# Tuning a minibinder against a Tle cognate immunity protein domain

A tyrosine is the landmark of this binding site. It sits on one of the target's β-strands, with leucine, methionine and serine side chains nearby and charged residues farther out. The target is a Tle cognate immunity protein 4 C-terminal domain-containing protein from Pseudomonadota, and the binder is a helical miniprotein of 63 residues.

Target: MLNDAFLCLLATLDFPDKYWALCDRFPLVPGSSFAASKKEILAAFEAAGTSIRYDSRDRSFEIESEKIGAIEWKALLVKQRGGLELMISGLGPEGYIGSNFAVLAYEGKRKEDPGFVRSPFSGPPPYPRPSASNPVQLAALVQEFVGLVREIKAALRKCAEAV

Starting binder: MTEEELLKEFKSFLEKVKKTKGGSVIQRFQKMNEFIVKAQDNGFSIEFIKKLMEMYEEAKKER

The two are predicted to dock like this:
Amino acid sequence: MLNDAFLCLLATLDFPDKYWALCDRFPLVPGSSFAASKKEILAAFEAAGTSIRYDSRDRSFEIESEKIGAIEWKALLVKQRGGLELMISGLGPEGYIGSNFAVLAYEGKRKEDPGFVRSPFSGPPPYPRPSASNPVQLAALVQEFVGLVREIKAALRKCAEAV
Amino acid sequence: MTEEELLKEFKSFLEKVKKTKGGSVIQRFQKMNEFIVKAQDNGFSIEFIKKLMEMYEEAKKER
């Protein structure tokens, strides 16, 4: 079971609704031939002011780890057929926080609305992923990802300062 | 479930991580998370969970 306190924190940020809206603004377009390259993804994150590196063994993009209070924060991005998947992990004194964004958004929304049913773009449970159909959309999508990550980190810092 | 039993299953999973070429990073990450959640549900310490995460990262380097 996902960390309940973390899901509550995400709810205070409206993270589930923001993530679903992001997916709606960046849908997979049938027939699109655009597939963001490693270099394009690196450049987009660098332009957004985020430290990022590529791991060739896993074909994943590691976003700079950071210690937030006692939490060892890490984020990974992978290219998932037609879309981009962001995953986070952190271990603090009150437990593990982490999962992929789609699962966090789904579980966070179901905590508030147990009858929540998501998009037909994925099987149960629904796991939507945003997609970019061109370099301009890629840049905009990456800016949105960085924004969401920064909101979560800021909330975690605030919790770490509230002793 | 005991820490010893979970470690046995986790090490078996890690051997697959080390030996398998290709496969889904997302699926491996999700599986690792399942072990972490299982450890928390059994009340195992934060230090034990940290050990699991360190073992996972080390296994990835050995691929």

All structures and binding changes here were predicted by computer, and none was measured. Every mutation was made in the binder, and each mutant was compared with the parent, meaning the best design up to that point.

## 1. Asp41Ile + Met53Trp

Asp41Ile + Met53Trp was a far poorer predicted binder. In the parent, Asp41 on helix 2 only grazed the target's Met1, while Met53 on helix 3 lay against the target's Leu91 and Tyr96. The mutant could not be placed reliably. A rigid indole may not fit where flexible methionine did, though the lost aspartate could also have mattered.

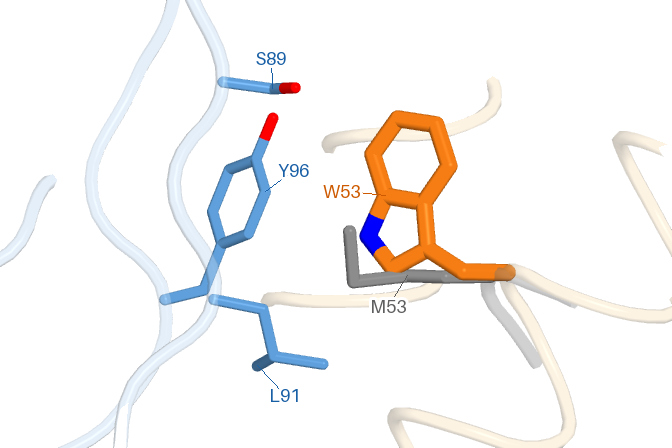
Met53Trp near target Ser89, Leu91 and Tyr96, with the old side chain gray, the new one orange and target residues blue. The close-ups each come from a single predicted structure, whose polar contacts are dashed; the text goes by what most predictions agree on, which may be fewer bonds.

## 2. Phe29Tyr + Lys60Trp

The modelled interaction got weaker with Phe29Tyr + Lys60Trp. Phe29 on helix 2 had covered the target's Met87, Ser89 and Ser99, and Lys60 on helix 3 had formed a salt bridge with its Asp58. No dependable binding mode emerged. Burying a hydroxyl and removing a charge partner are both plausible costs.

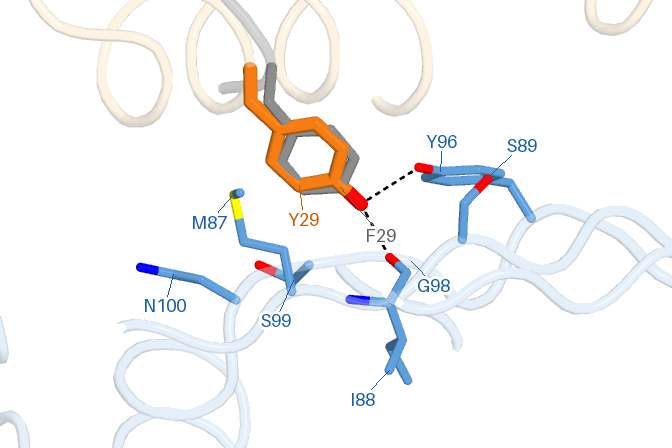
Phe29Tyr among target Met87, Ser89, Tyr96 and Ser99.

## 3. Asn33Met

Asn33Met left predicted binding about the same. Asn33 on helix 2 had hydrogen-bonded to the target's Tyr96. Methionine gave up that bond but still touched the tyrosine and reached the target's Gly98 and Ser99, while the binder's Val37 lost contact with target Met1. The gains and losses apparently cancelled, and the parent stayed.

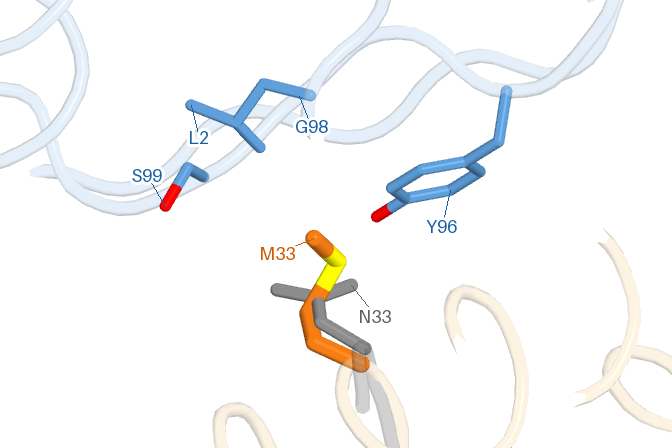
Asn33Met beside target Tyr96, Gly98 and Ser99.

## 4. Asp41Glu + Ile49Val

Asp41Glu + Ile49Val performed much like the parent in silico and was not kept. The longer glutamate hydrogen-bonded to the backbone of target Met1, which aspartate had only brushed. On helix 3, valine preserved isoleucine's contact with target Leu91. Both swaps conserved the side chain's chemistry, which may explain the tolerance.

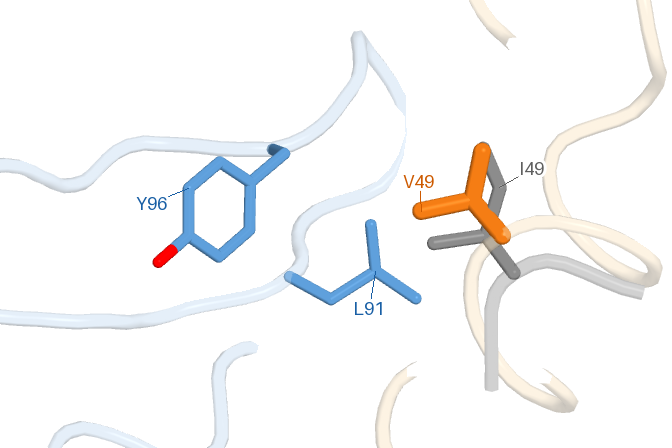
Ile49Val next to target Leu91 and Tyr96.

## 5. Arg28Asp + Gln40Ile

Arg28Asp + Gln40Ile was predicted to diminish binding sharply. Both positions lie on helix 2, where Arg28 had paired with the target's Asp58 and Gln40 had hydrogen-bonded to the backbone of its Tyr96. The mutant's placement was uncertain. Aspartate would be expected to repel Asp58, and isoleucine's side chain cannot hydrogen-bond, so either could have contributed.

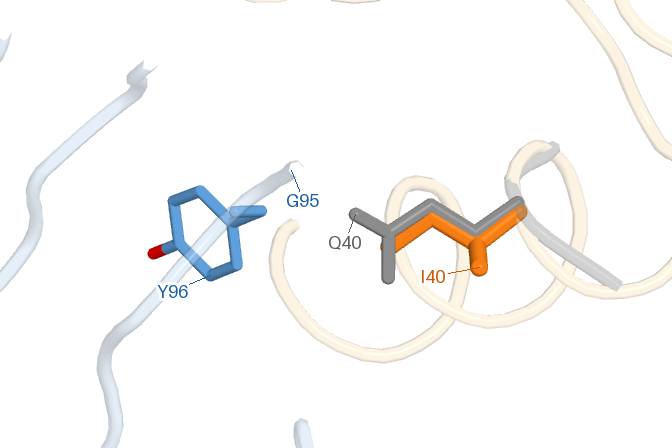
Gln40Ile near target Gly95 and Tyr96, with the mutant laid onto the parent's pose.

## 6. Gln30Glu

With Gln30Glu, the modelled interaction hardly changed. Gln30 on helix 2 had skimmed the target's Asn100 and Val103, whereas glutamate hydrogen-bonded to its Asn100 and Tyr127. The cost of pulling a carboxylate out of water may have offset those bonds. The parent was retained.

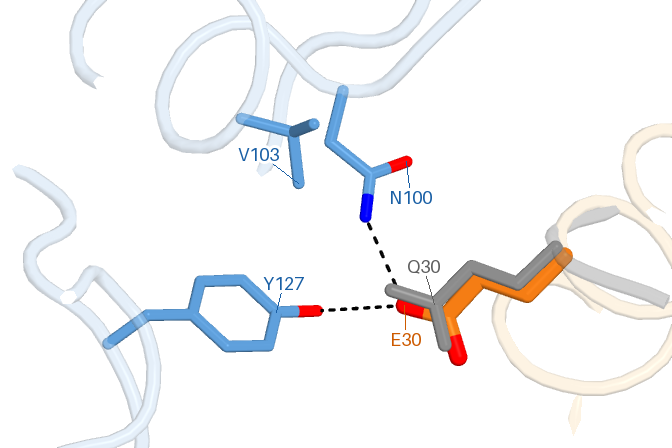
Gln30Glu with target Asn100, Val103 and Tyr127.

## 7. Gln30Val

Gln30Val was neither a better nor a poorer predicted binder, and it was set aside. Valine made only glancing contact with target Asn100, and the binder's terminal Arg63 settled against target Arg57. Since amide, acidic and hydrophobic side chains fared alike, position 30 seemed to contribute little.

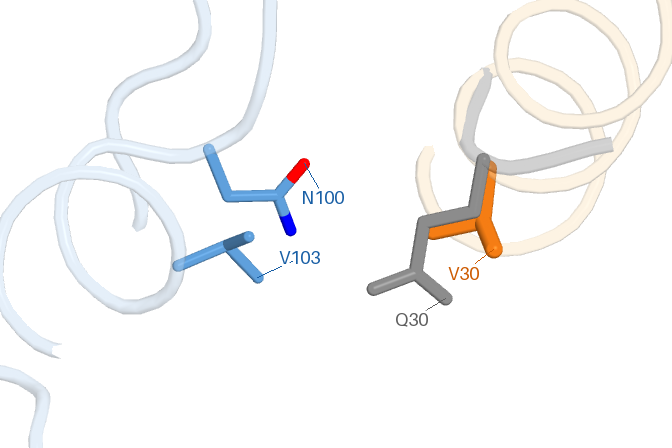
Gln30Val facing target Asn100 and Val103.

## 8. Val37Leu + Ile46Thr

Val37Leu + Ile46Thr roughly matched the parent in silico and was not carried forward. Leucine on helix 2 touched target Met1, just as valine had. Threonine on helix 3, β-branched like isoleucine but more polar, still met target Leu91. Neither side chain found a new partner.

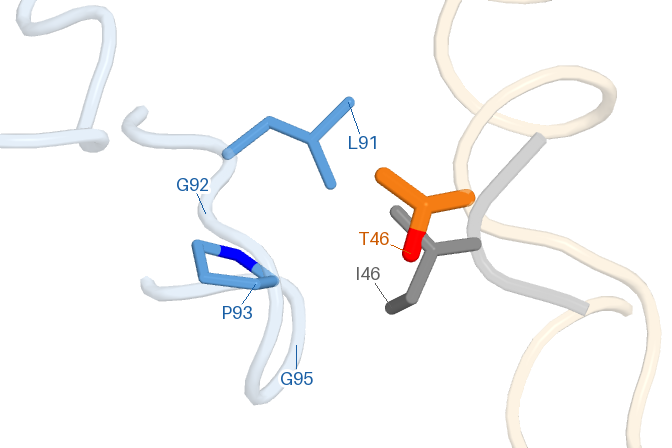
Ile46Thr beside target Leu91, Gly92, Pro93 and Gly95.

## 9. Ile26Arg + Gln40Leu

Ile26Arg + Gln40Leu underperformed in silico. Ile26 on helix 2 had nestled among the target's Val78, Gln80, Glu85 and Met87, and the mutant gave no trustworthy complex. Arginine may have been too long and polar for that spot, even with a glutamate nearby. Leucine, like isoleucine earlier, also could not reproduce Gln40's hydrogen bond to the target backbone.

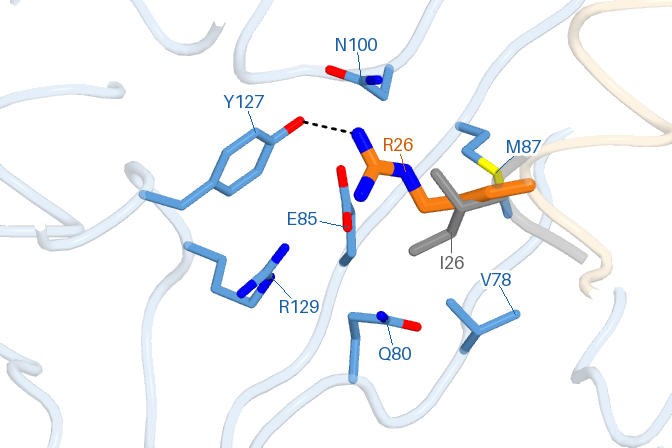
Ile26Arg among target Val78, Gln80, Glu85 and Met87.

## 10. Ile26Val + Met32Arg

Ile26Val + Met32Arg was predicted to boost binding and became the parent. The smaller Val26 stayed against the target's Gln80 and Glu85 but drew back from its Val78 and Met87. Farther along helix 2, Met32 had hardly reached target Tyr96, whereas arginine hydrogen-bonded to both that residue and target Ser89. A long hydrogen-bond donor suits these hydroxyl-bearing residues, making Arg32 a plausible source of the gain, but neither mutation was tested alone.

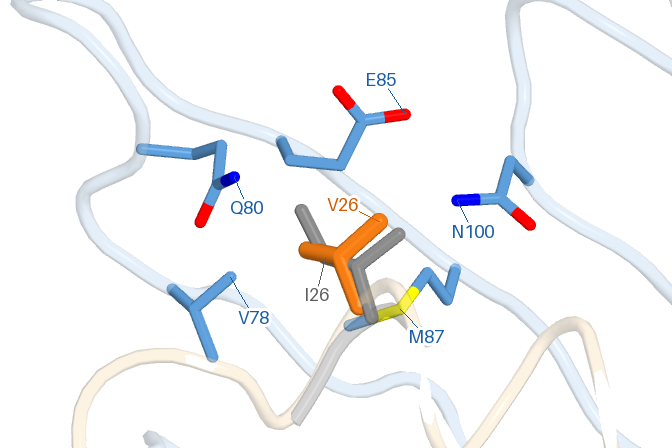
Ile26Val with target Val78, Gln80, Glu85 and Met87.

## 11. Arg28Gln + Phe29Leu

Arg28Gln + Phe29Leu was a poorer predicted binder. Glutamine lost the salt bridge to target Asp58 and found no lasting replacement. Leucine held on to target Met87 but no longer covered Ser89 or Ser99. The binder's Arg32 also lost its bond to target Ser89, although Val26 regained target Val78. The missing charge, the missing ring or both could account for the drop.

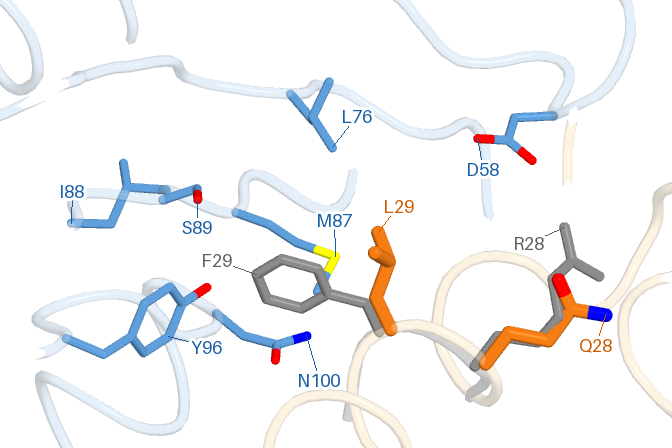
Phe29Leu and Arg28Gln with target Asp58, Leu76, Met87 and Ser89.

## 12. Gln27Met + Ile49Phe

Predicted binding diminished with Gln27Met + Ile49Phe. Gln27 on helix 2 had made slight contact with target Arg81, which methionine did not maintain. Phe49 still leaned on target Leu91, and the binder's Phe29 picked up target Leu76. These contacts did not clearly explain the loss.

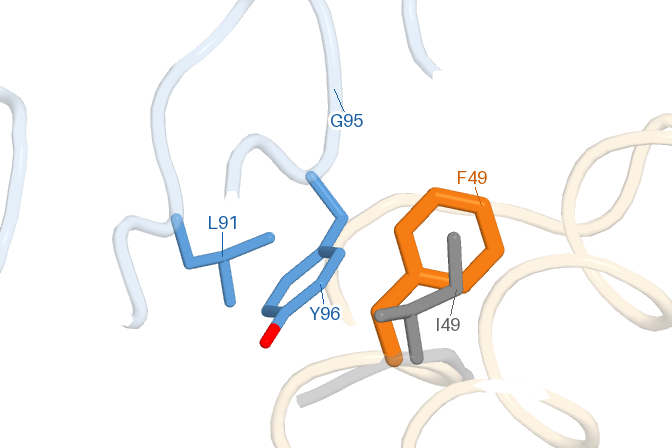
Ile49Phe near target Leu91, Gly95 and Tyr96.

## 13. Phe29Asn + Glu62Lys

Phe29Asn + Glu62Lys weakened the modelled interaction. Small, polar asparagine only grazed the target's Leu76 and Met87, and Lys62 at the end of helix 3 lost glutamate's faint contact with target Arg57. The binder's Gln30, Arg32 and Val37 also let go of target Asn100, Ser89 and Met1, respectively. This spread of losses suggested that Phe29 helped seat helix 2, though repulsion between Lys62 and the target arginine could not be excluded.

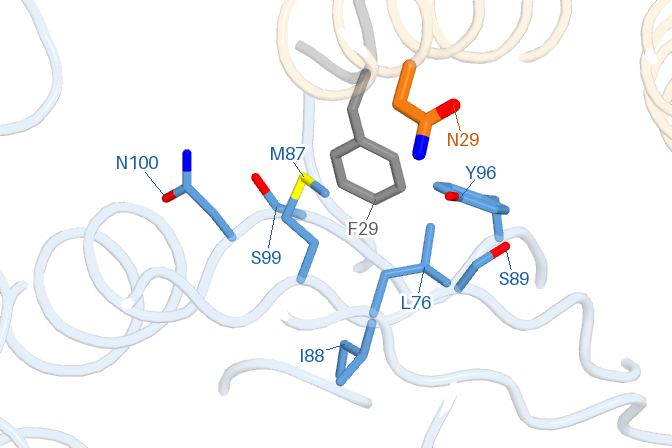
Phe29Asn among target Leu76, Met87, Ser89 and Ser99.

## 14. Val37Tyr

Val37Tyr outperformed the parent in silico and replaced it. Valine had touched only the target's Met1. Tyrosine extended across the target's Met1, Leu2 and Tyr96 and hydrogen-bonded to the backbone of its Gly98. As a lone mutation, it could take the credit. A broad ring with a polar tip apparently bridged the target's N-terminus and strand surface, which the earlier leucine had not done.

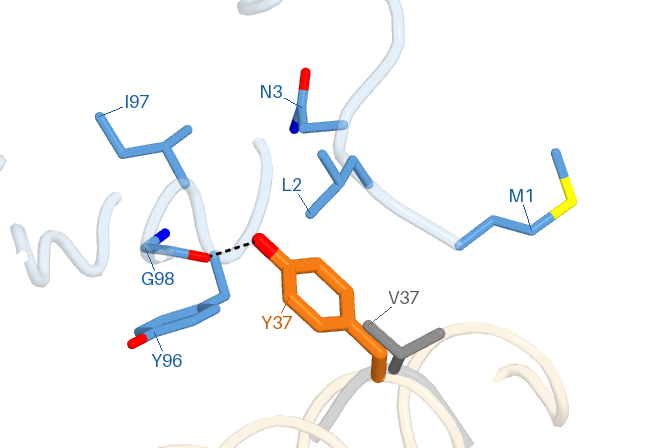
Val37Tyr with target Met1, Leu2, Tyr96 and Gly98.

## 15. Ile46Val

Ile46Val made no appreciable difference to predicted binding, so the parent stood. Valine kept isoleucine's contact with target Leu91 and added one with Pro93 in the adjoining loop. Together with the earlier threonine, this suggested that the position accepted various β-branched side chains.

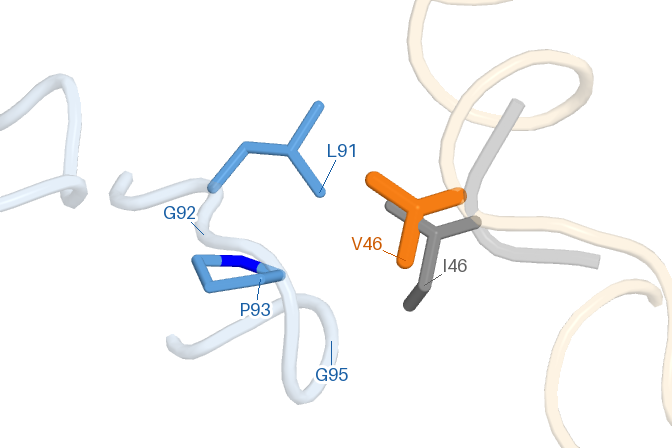
Ile46Val against target Leu91 and Pro93.

## 16. Val25Ala + Ile46Val

The modelled interaction got stronger with Val25Ala + Ile46Val, and both mutations were kept. Val46 again met the target's Leu91 and Pro93. On helix 2, Val25 had touched the target's Asp58 and Val78, while alanine touched only Val78. The binder's Arg28 gained a hydrogen bond to the backbone of target Asp58, although Arg63 lost its salt bridge to that residue.

Because Ile46Val alone had been neutral, the gain pointed to Val25Ala, by itself or in combination. Alanine favors helices and may have given Arg28 room to approach the target.

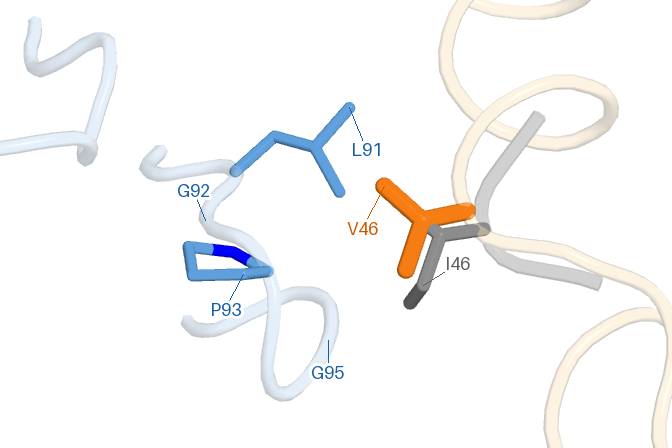
Ile46Val beside target Leu91, Gly92, Pro93 and Gly95.

## What this target wants from a binder

The best design carried Val25Ala + Ile26Val + Met32Arg + Val37Tyr + Ile46Val. It was a far better predicted binder than the starting design, with a confidently modelled interface.

Final binder: MTEEELLKEFKSFLEKVKKTKGGSAVQRFQKRNEFIYKAQDNGFSVEFIKKLMEMYEEAKKER

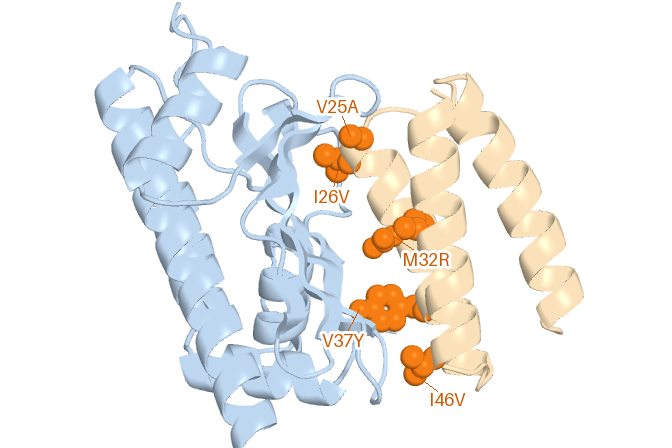
The final complex, with the target pale blue, the binder pale orange and side chains that differ from the start as orange spheres.

The predictions favored a binder that surrounded the target's Tyr96 from helix 2. Tyr37 supplied a ring and a backbone hydrogen bond, Ile36 added nonpolar contact, and Arg32, Asn33 and Gln40 provided hydrogen bonds, although methionine did about as well at position 33. Phe29 covered the target's Leu76, Met87, Ser89 and Ser99. Compact side chains were favored at binder positions 25 and 26, facing target Val78 and its neighbors.

On helix 3, aliphatic residues at positions 46 and 49, together with Met53, suited the target's Leu91. Arg28 and Lys60 provided positive charge for the target's Asp58, and the binder's Glu57 paired with target Lys74 in the final model. Position 30 was permissive, and extra hydrogen bonds there brought no predicted gain.

The predictions argued against replacing Phe29, removing the positive charges near target Asp58, making position 40 hydrophobic, or putting arginine at 26 or large aromatics at 49 and 53. Each of these warnings came from double mutants, so the blame on any single mutation remains an inference.